Side-chain preferences of an antibody Fv against a Rieske protein

The antibody Fv considered here covers a surface made largely of loops in the C-terminal part of a Rieske (2Fe-2S) protein from the TACK group. Acidic and small polar side chains lie there alongside a few hydrophobic ones.

Target: MSDSEGYIPLIDEEELEEGKMKAIRVEGKPVLFIKQNGKIYVIDDRCPHMGCKFSGGSLDGNAIICPCHEWRFSLESGEYEEDSNYVLITYPFKVVGGKIWIKLEEDF

Starting Fv: VH: EVQLQQSGAELVKPGASVKLSCTSSGFLYTNAIFQWVKQRPEEGLEWIGRIIAGNGYAKYDPKFQGKATITVDTSSNTAYLQLNSLTSEDTALYYCTRPRRDDLNVAAYWGQGTLVTVSA VL: DIQMTQSPASLSASVGETVTITCRASGNIDGYVSWFQQKQGKSPQLLVYSASNLADGVPSRFSGSGSGTQYSLKINSLQPEDFGTYYCQHTRSYPFTFGGGTKLEIK

Backbone model:
């Protein structure tokens, strides 16, 4: 059930623990929720390099590490640390009523 | 095909600020990128910076730190360039650009440019 | 910061000639270079990206080449519509600097 701007509620905020990731498939898209250093990030679970799932990787400081080739992406910038041509796909989100709502894009 | 429509020409006084806009014909993907480029009369192109729409992260050429601020409104597919503390050196044509999906650093699509004239 | 030195700054040539414009980067850019054409009063247009890939709709008489720090744009058999100003730009690392430009004029 979406709101007037196209946001849909997916998980309770309390389900997402510090230093943890939670993957949910929504409308065919692999969405990954991350809580790190008190901040929430919502990204596509597929690594921009080769499509490996970040949910099988790890977090290190402000970086998320792809499990296949150990590429490090900054959570803050969304960029691969060694080449800004590779960028995390992010989903707009908001926290309303203790739930995390996201907006899915139509054209990818 | 991406098309970029920029706001109209600006005539402003020294010391003022101006905010230019660039509206994309479509939001092609979640991490849409906009870049801004400056061209003073009879001079070459200068890269100002870029913004990633999905997270709002902007990066600038150091020469424009404090002069330029790039923002984006994803609901309207519009990027903005704000220029502060205008001087005659800011008189220029300002272009917005966007990349193709498969090469995010390359200025593949260009707006028509917005002329900013700073005159006492 | 990586600087792009573009040469020549200006070039006169006749229709039908072949010309080459060069850019030298102050550090290795690994082929992350694009070439643009700007005609008088118009926005720049992408010609070549990733050193050698032609952008959509660009005539095959244009070609890009190079590696490391040395890159070139070649225009075979110049046509009247090819006169204008050409720029290189690297996108290896921030900032994404442009070369100084090459003004190509009809002889």
């Amino acid at each position: 059930m979406s709101d007037s701007e196209g946001y849909i509620p997916l998980i309770d905020e309390e389900e997402l623990e510090e230093g943890k990731m939670k993957a949910i498939r929504v409308e065919g898209k692999p969405v990954l929720f991350i809580k790190q250093n008190g901040k929430i990030y919502v990204i596509d679970d597929r690594c921009p390099h080769m499509g490996c799932k970040f949910s099988g990787g790890s977090l290190d400081g402000n970086a998320i590490i792809c499990p296949c080739h150990e590429w490090r992406f900054s959570l803050e910038s969304g960029e691969y640390e060694e080449d800004s041509n590779y960028v995390l796909i992010t989903y707009p989100f908001k926290v309303v009523g203790g739930k995390i709502w996201i907006k899915l894009e139509e054209d990818f | 095909e991406v098309q970029l429509q920029q706001s109209g020409a600006e005539l402003v006084k020294p010391g003022a600020s101006v905010k230019l806009s660039c509206t994309s014909s479509g939001f092609l993907y979640t991490n849409a990128i906009f870049q801004w480029v400056k061209q003073r009369p009879e001079e070459g192109l200068e890269w100002i910076g870029r913004i990633i729409a999905g997270n709002g992260y902007a990066k600038y050429d150091p020469k424009f730190q404090g002069k330029a601020t790039i923002t984006v409104d994803t609901s309207s597919n519009t990027a903005y360039l704000q220029l502060n503390s205008l001087t005659s050196e800011d008189t220029a044509l300002y272009y917005c650009t966007r990349p193709r999906r498969d090469d995010l650093n390359v200025a593949a699509y260009w707006g028509q440019g917005t002329l900013v004239t700073v005159s006492a | 910061d990586i600087q792009m030195t573009q040469s020549p700054a200006s070039l006169s040539a006749s229709v039908g000639e072949t010309v080459t414009i060069t850019c030298r980067a102050s550090g290795n850019i690994d082929g992350y270079v694009s070439w643009f054409q700007q005609k008088q009063g118009k926005s720049p247009q992408l010609l070549v990206y990733s050193a050698s890939n032609l952008a959509d709709g660009v005539p095959s008489r244009f070609s890009g080449s190079g590696s490391g720090t040395q890159y070139s744009l070649k225009i075979n058999s110049l046509q009247p519509e090819d006169f204008g100003t050409y720029y290189c730009q690297h996108t290896r690392s921030y900032p994404f600097t442009f070369g100084g430009g090459t003004k190509l004029e009809i002889k």

Residues are numbered sequentially along each chain, not by an antibody convention. All structures are computer predictions, and every outcome is calculated from the modelled interface rather than measured.

In the starting design, heavy-chain R50 forms a salt bridge with target E79, while light-chain Y32 and Y94 hydrogen-bond to target D83 and E79, respectively. Heavy-chain N31, I52 and L104 gather around target V87. Each mutant is made from, and compared with, the best design so far, called the parent.

(1) Heavy-chain Y57→A with heavy-chain R101→Y makes predicted binding far weaker. In the parent, the tyrosine in CDR-H2 rests against target S77, and the arginine in CDR-H3 lies against target F108. The mutant cannot be placed reliably on the target, so its contacts are unknown and either mutation could be responsible.

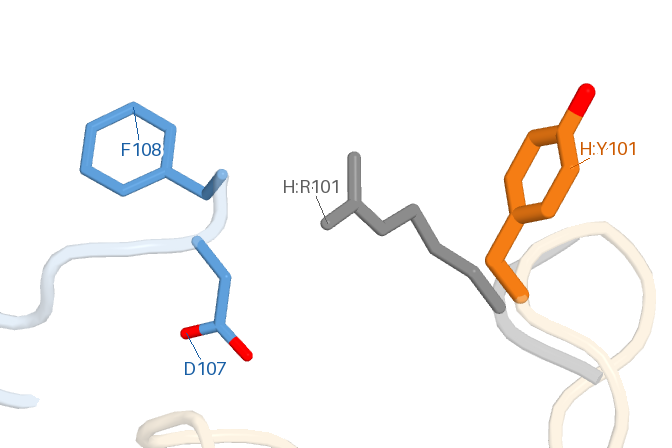
Heavy-chain R101→Y is overlaid on the parent's pose near target D107 and F108, with the old side chain gray, the new one orange and target residues blue. These views use one predicted model apiece and draw its polar contacts as dashes; the text goes by what most predictions agree on, which may be fewer bonds.

(2) Light-chain T91→Y is expected to help, and this mutant becomes the parent. The threonine in CDR-L3 has no consistent partner, whereas the tyrosine hydrogen-bonds through its backbone to target N85. Contacts also shift elsewhere: heavy-chain L28 and T30 gain hydrogen bonds to target F108 and T90, respectively, while heavy-chain R50 loses one to target S84 and heavy-chain N31 leaves target I89. Since the new local bond uses the backbone, the ring may act indirectly, by adjusting how the Fv sits.

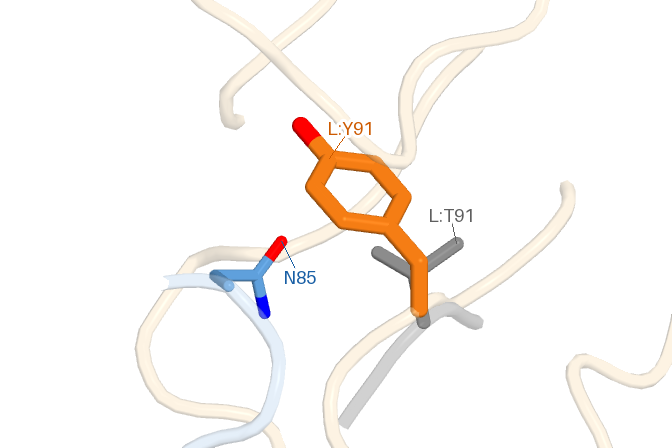
Light-chain T91→Y is shown beside target N85.

(3) Combining heavy-chain T30→M and R50→H weakens predicted binding. Methionine in CDR-H1 still touches target T90 and P92, but gives up both hydrogen bonds to T90 and the contact with target F108. Histidine in CDR-H2, shorter than arginine and mostly uncharged, only grazes target E79, and the salt bridge disappears. Either loss of polar pairing could explain the result.

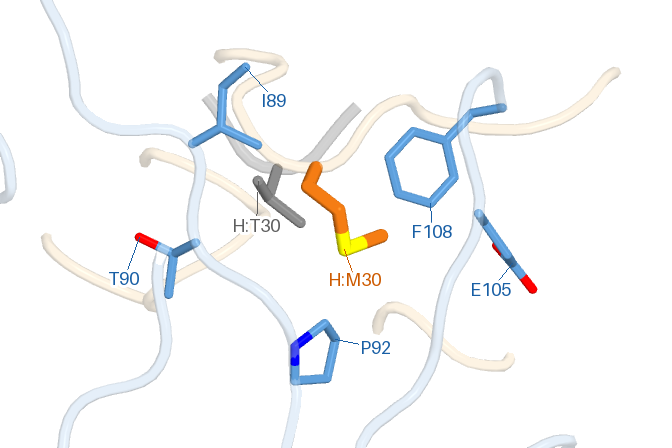
Heavy-chain T30→M is shown with target I89, T90, P92, E105 and F108.

(4) Heavy-chain N105→Y is expected to hurt greatly. The parent's asparagine, in CDR-H3, hydrogen-bonds to target N85 and the backbone of target S84. No dependable binding geometry emerges for the mutant, which suggests that a bulky ring cannot replace a compact amide against this loop.

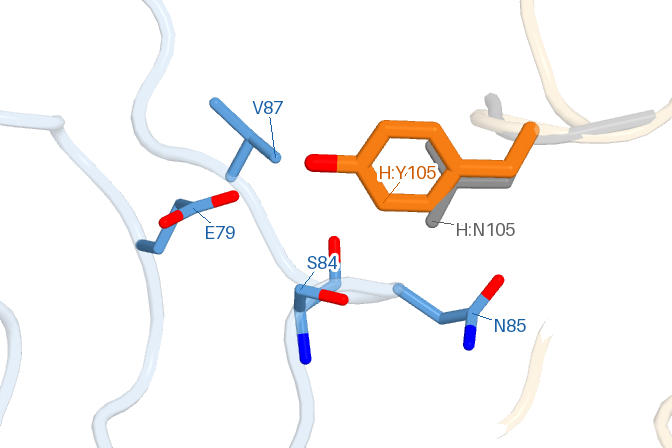
Heavy-chain N105→Y is overlaid on the parent's pose near target E79, S84, N85 and V87.

(5) Heavy-chain G26→N leaves predicted binding about the same, and the parent is retained. Glycine at this CDR-H1 position makes no lasting contact, and asparagine merely brushes target F108. Heavy-chain L28 and T30 lose their recently gained hydrogen bonds at little apparent cost, so these bonds are probably not essential.

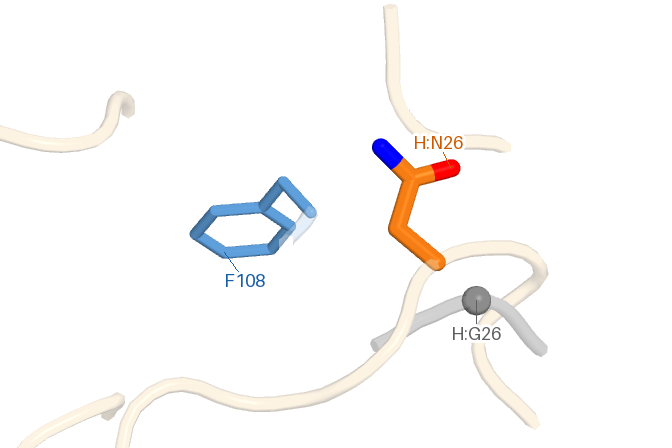
Heavy-chain G26→N is shown beside target F108.

(6) Heavy-chain Y29→M is expected to make little difference and is not kept. The flexible methionine reaches from CDR-H1 to target I89, whereas the tyrosine has no steady partner. An added hydrophobic contact is therefore not always a predicted gain.

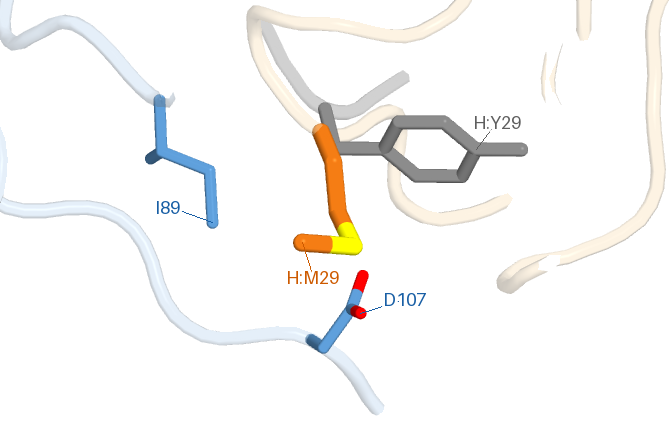
Heavy-chain Y29→M appears with target I89 and D107.

(7) With heavy-chain Y57→A and light-chain Y32→F, predicted binding is much weaker. The first mutation removes the ring that lies on target S77. The second removes the hydroxyl of a CDR-L1 tyrosine that hydrogen-bonds to target D83 and sits against D83 and N85. The mutant's placement is uncertain. Suspicion falls on the alanine, shared with mutant 1, but neither pair isolates it.

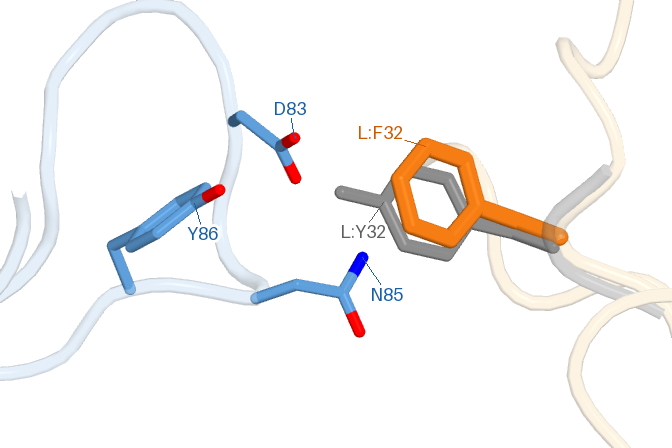
Light-chain Y32→F is overlaid on the parent's pose near target D83, N85 and Y86.

(8) Predicted binding is essentially unchanged by heavy-chain F27→L, so phenylalanine stays. Leucine in CDR-H1 rests against target D107, which the ring scarcely reaches. A hydrocarbon side chain offers a carboxylate no polar partner, which may be why the closer contact adds little.

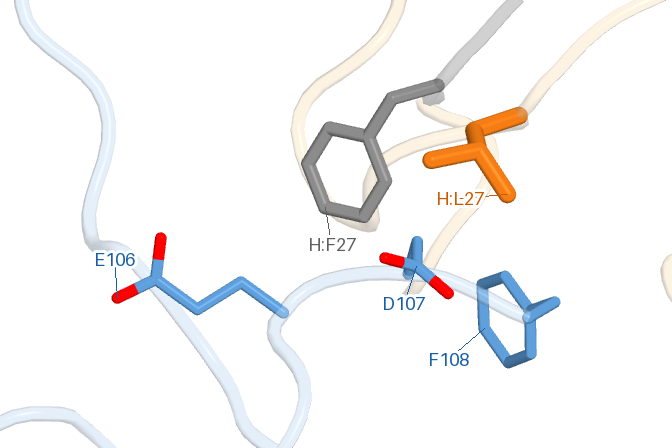
Heavy-chain F27→L is shown with target E106, D107 and F108.

(9) Heavy-chain T30→S and P99→N together strengthen predicted binding, and both pass into the parent. Serine keeps the packing on target T90 and the hydrogen bond to its backbone, and bonds through its own backbone to target E105. The second bond to T90 is lost, as are contacts with target P92 and F108. Neither proline nor asparagine at heavy-chain position 99 steadily touches the target, although replacing proline could relax the base of CDR-H3. The contacts do not clearly explain the gain, and neither mutation can be credited alone.

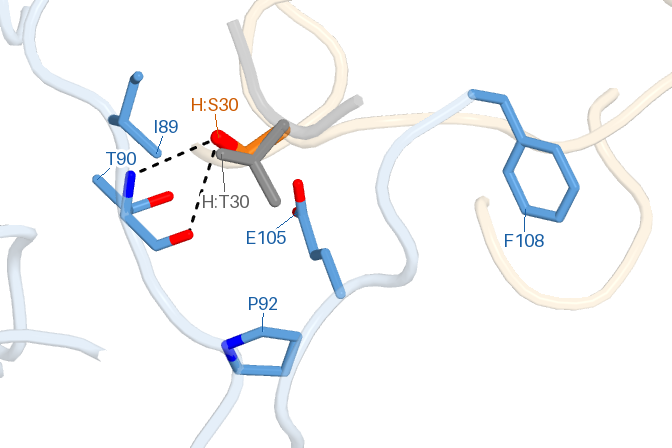
Heavy-chain T30→S appears with target I89, T90, P92, E105 and F108.

(10) Heavy-chain N55→S is predicted to be neutral and is not carried forward. Both residues hydrogen-bond from CDR-H2 to the backbone of target S77, and serine also nestles against that residue. Either small polar side chain seems able to fill the role.

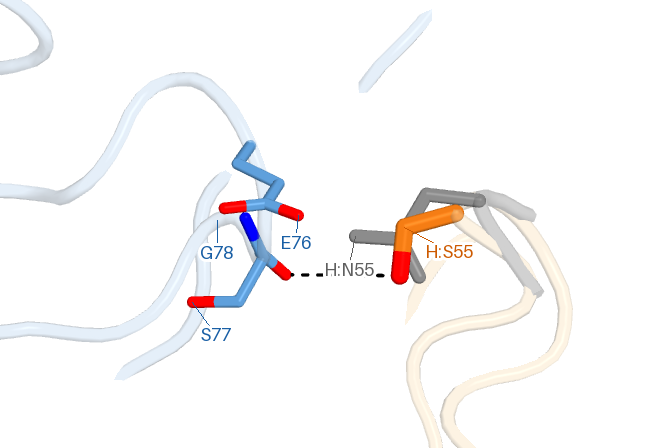
Heavy-chain N55→S is shown beside target E76, S77 and G78.

(11) Predicted binding is stronger with heavy-chain N31→L, which joins the parent. Asparagine at this CDR-H1 position contacts only target V87, whereas leucine spans target V87 and I89. Matching two aliphatic side chains with a third plausibly buries nonpolar surface without the cost of desolvating an amide. The gain comes despite a lost contact between heavy-chain F27 and target F108.

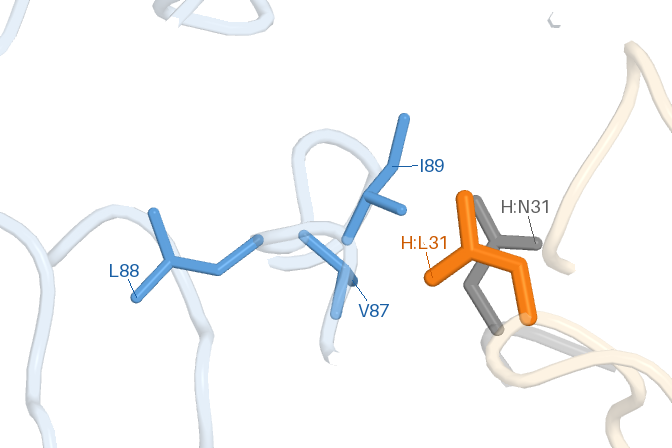
Heavy-chain N31→L is shown with target V87, L88 and I89.

(12) Pairing heavy-chain Y57→V with heavy-chain N105→F is expected to hurt severely. Valine lacks the ring that covers target S77, and phenylalanine lacks an amide to hydrogen-bond with target S84 and N85. The modelled complex is too uncertain to show new contacts. Both positions figure in earlier large losses, and their shares here cannot be separated.

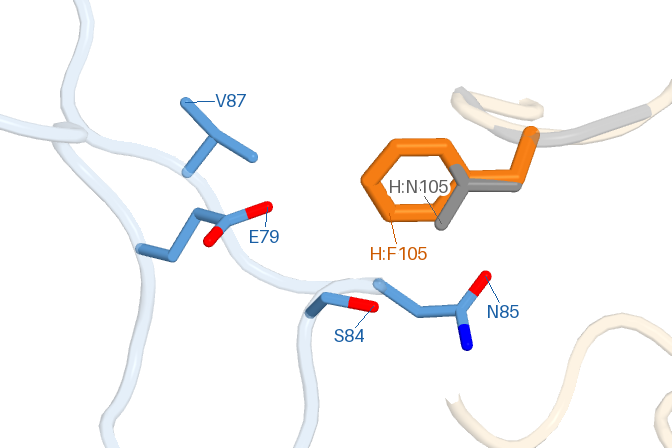
Heavy-chain N105→F is overlaid on the parent's pose near target E79, S84, N85 and V87.

(13) Heavy-chain L28→V has no appreciable effect on predicted binding, and leucine remains. Neither residue makes a persistent target contact from this part of CDR-H1, consistent with tolerance of a conservative exchange.

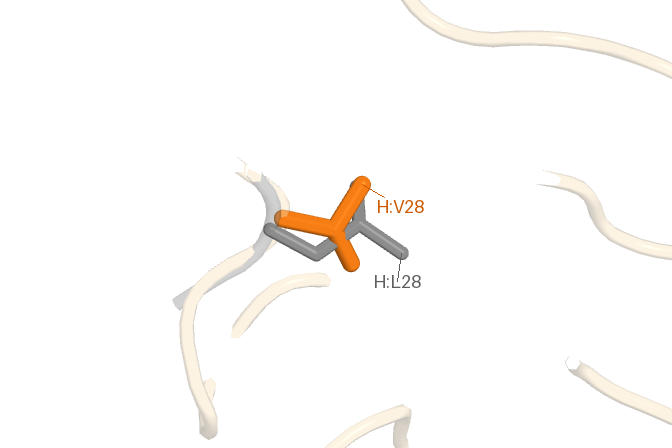
Heavy-chain L28→V is shown with no target residue near enough to draw.

(14) Heavy-chain Y57→Q sharply weakens predicted binding. The tyrosine's packing against target S77 gives way to a complex with no well-defined arrangement. This single mutation shows that the position matters in its own right. Together with the alanine and valine mutants, it suggests that the broad aromatic face supports the interface or the shape of CDR-H2, though the one contact hardly explains so large an effect.

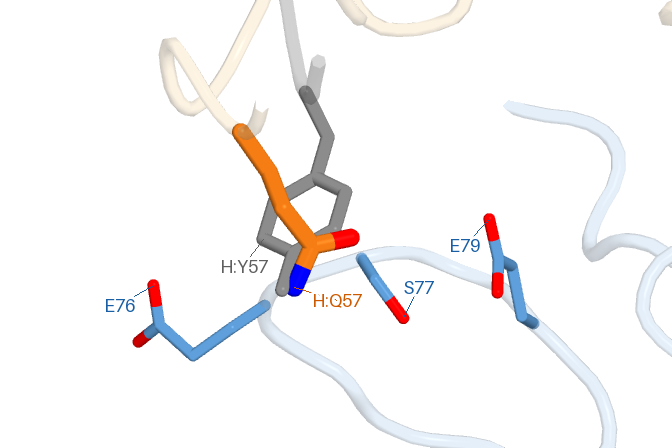
Heavy-chain Y57→Q appears with target E76, S77 and E79.

(15) With heavy-chain Y29→K, predicted binding stays roughly level, and the parent stands. Tyrosine only skims target F108, and lysine only skims target E105 and D107. Although its charge suits these acidic neighbours, the lysine forms no salt bridge, perhaps because it remains mobile and solvated.

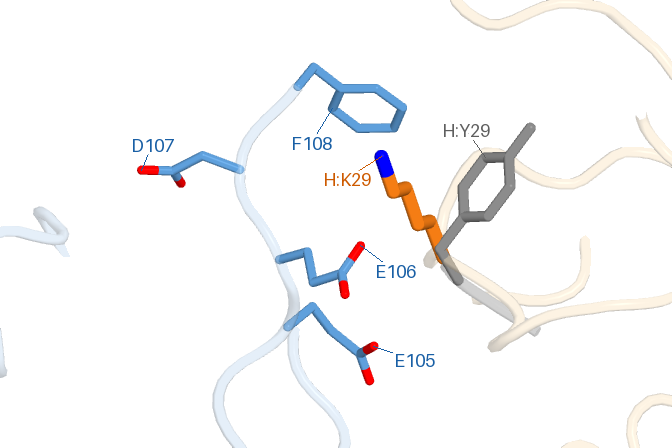
Heavy-chain Y29→K is shown with target E105, E106, D107 and F108.

(16) Heavy-chain L104→Q with light-chain R92→L gives far weaker predicted binding. In the parent, the CDR-H3 leucine lies against target V87, while the CDR-L3 arginine forms a salt bridge with target D83 and a hydrogen bond to the backbone of target E82. The mutant has no trustworthy placement. A polar group at the hydrophobic site, a lost charge at the acidic site, or both could be the cause.

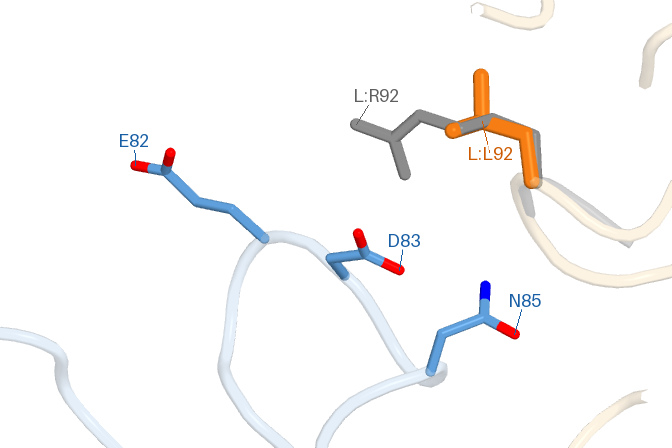
Light-chain R92→L is overlaid on the parent's pose near target E82, D83 and N85.

(17) Heavy-chain I52→M is expected to hurt and is not adopted. Both side chains reach from CDR-H2 to target V87, so the contacts do not account for the difference. The stiffer, branched isoleucine may simply fit at a lower conformational cost.

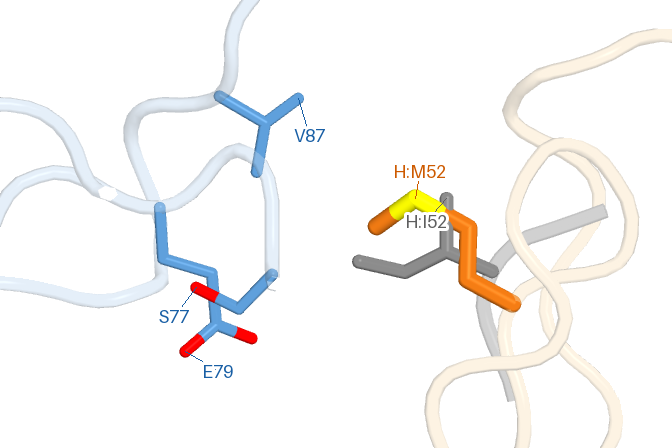
Heavy-chain I52→M is shown with target S77, E79 and V87.

The best design overall is mutant 11, which carries light-chain T91→Y and heavy-chain T30→S, N31→L and P99→N. Its predicted binding is far stronger than that of the starting Fv, and its interface is modelled with confidence.

Final Fv: VH: EVQLQQSGAELVKPGASVKLSCTSSGFLYSLAIFQWVKQRPEEGLEWIGRIIAGNGYAKYDPKFQGKATITVDTSSNTAYLQLNSLTSEDTALYYCTRNRRDDLNVAAYWGQGTLVTVSA VL: DIQMTQSPASLSASVGETVTITCRASGNIDGYVSWFQQKQGKSPQLLVYSASNLADGVPSRFSGSGSGTQYSLKINSLQPEDFGTYYCQHYRSYPFTFGGGTKLEIK

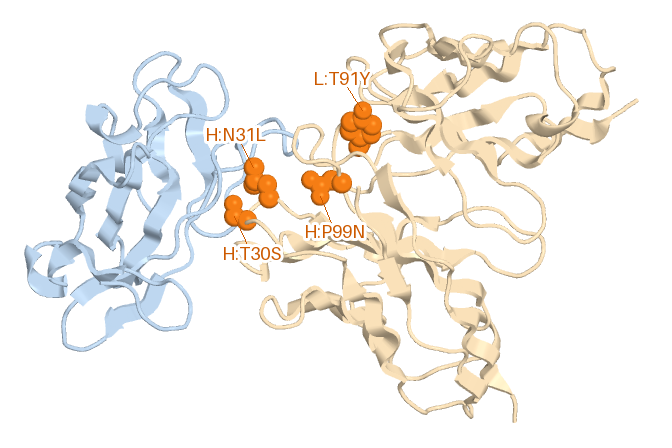
The final complex is shown with the target pale blue, the binder pale orange and side chains that differ from the start as orange spheres.

Against this target, the predictions favor an aliphatic cluster flanked by well-matched polar groups. Heavy-chain L31, I52 and L104 cover target V87, with L31 extending to target I89. The acidic residues are met by arginine and tyrosine: heavy-chain R50 and light-chain Y94 at target E79, and light-chain R92 and Y32 at target D83. Support for these acidic pairings, and for heavy-chain L104, comes only from modelled contacts and, for most of them, double mutants.

The predictions also favor tyrosine at heavy-chain 57 against target S77, asparagine at heavy-chain 105 against target S84 and N85, and tyrosine at light-chain 91. A small hydroxyl side chain suits heavy-chain 30 beside target T90, with serine preferred in combination with heavy-chain N99. The changes to avoid are removing the ring at heavy-chain 57, introducing one at heavy-chain 105, placing methionine at heavy-chain 52 and, less certainly, giving up either salt bridge. The substitutions tried at heavy-chain 26 to 29, near the target's C-terminal tail, are expected to offer little.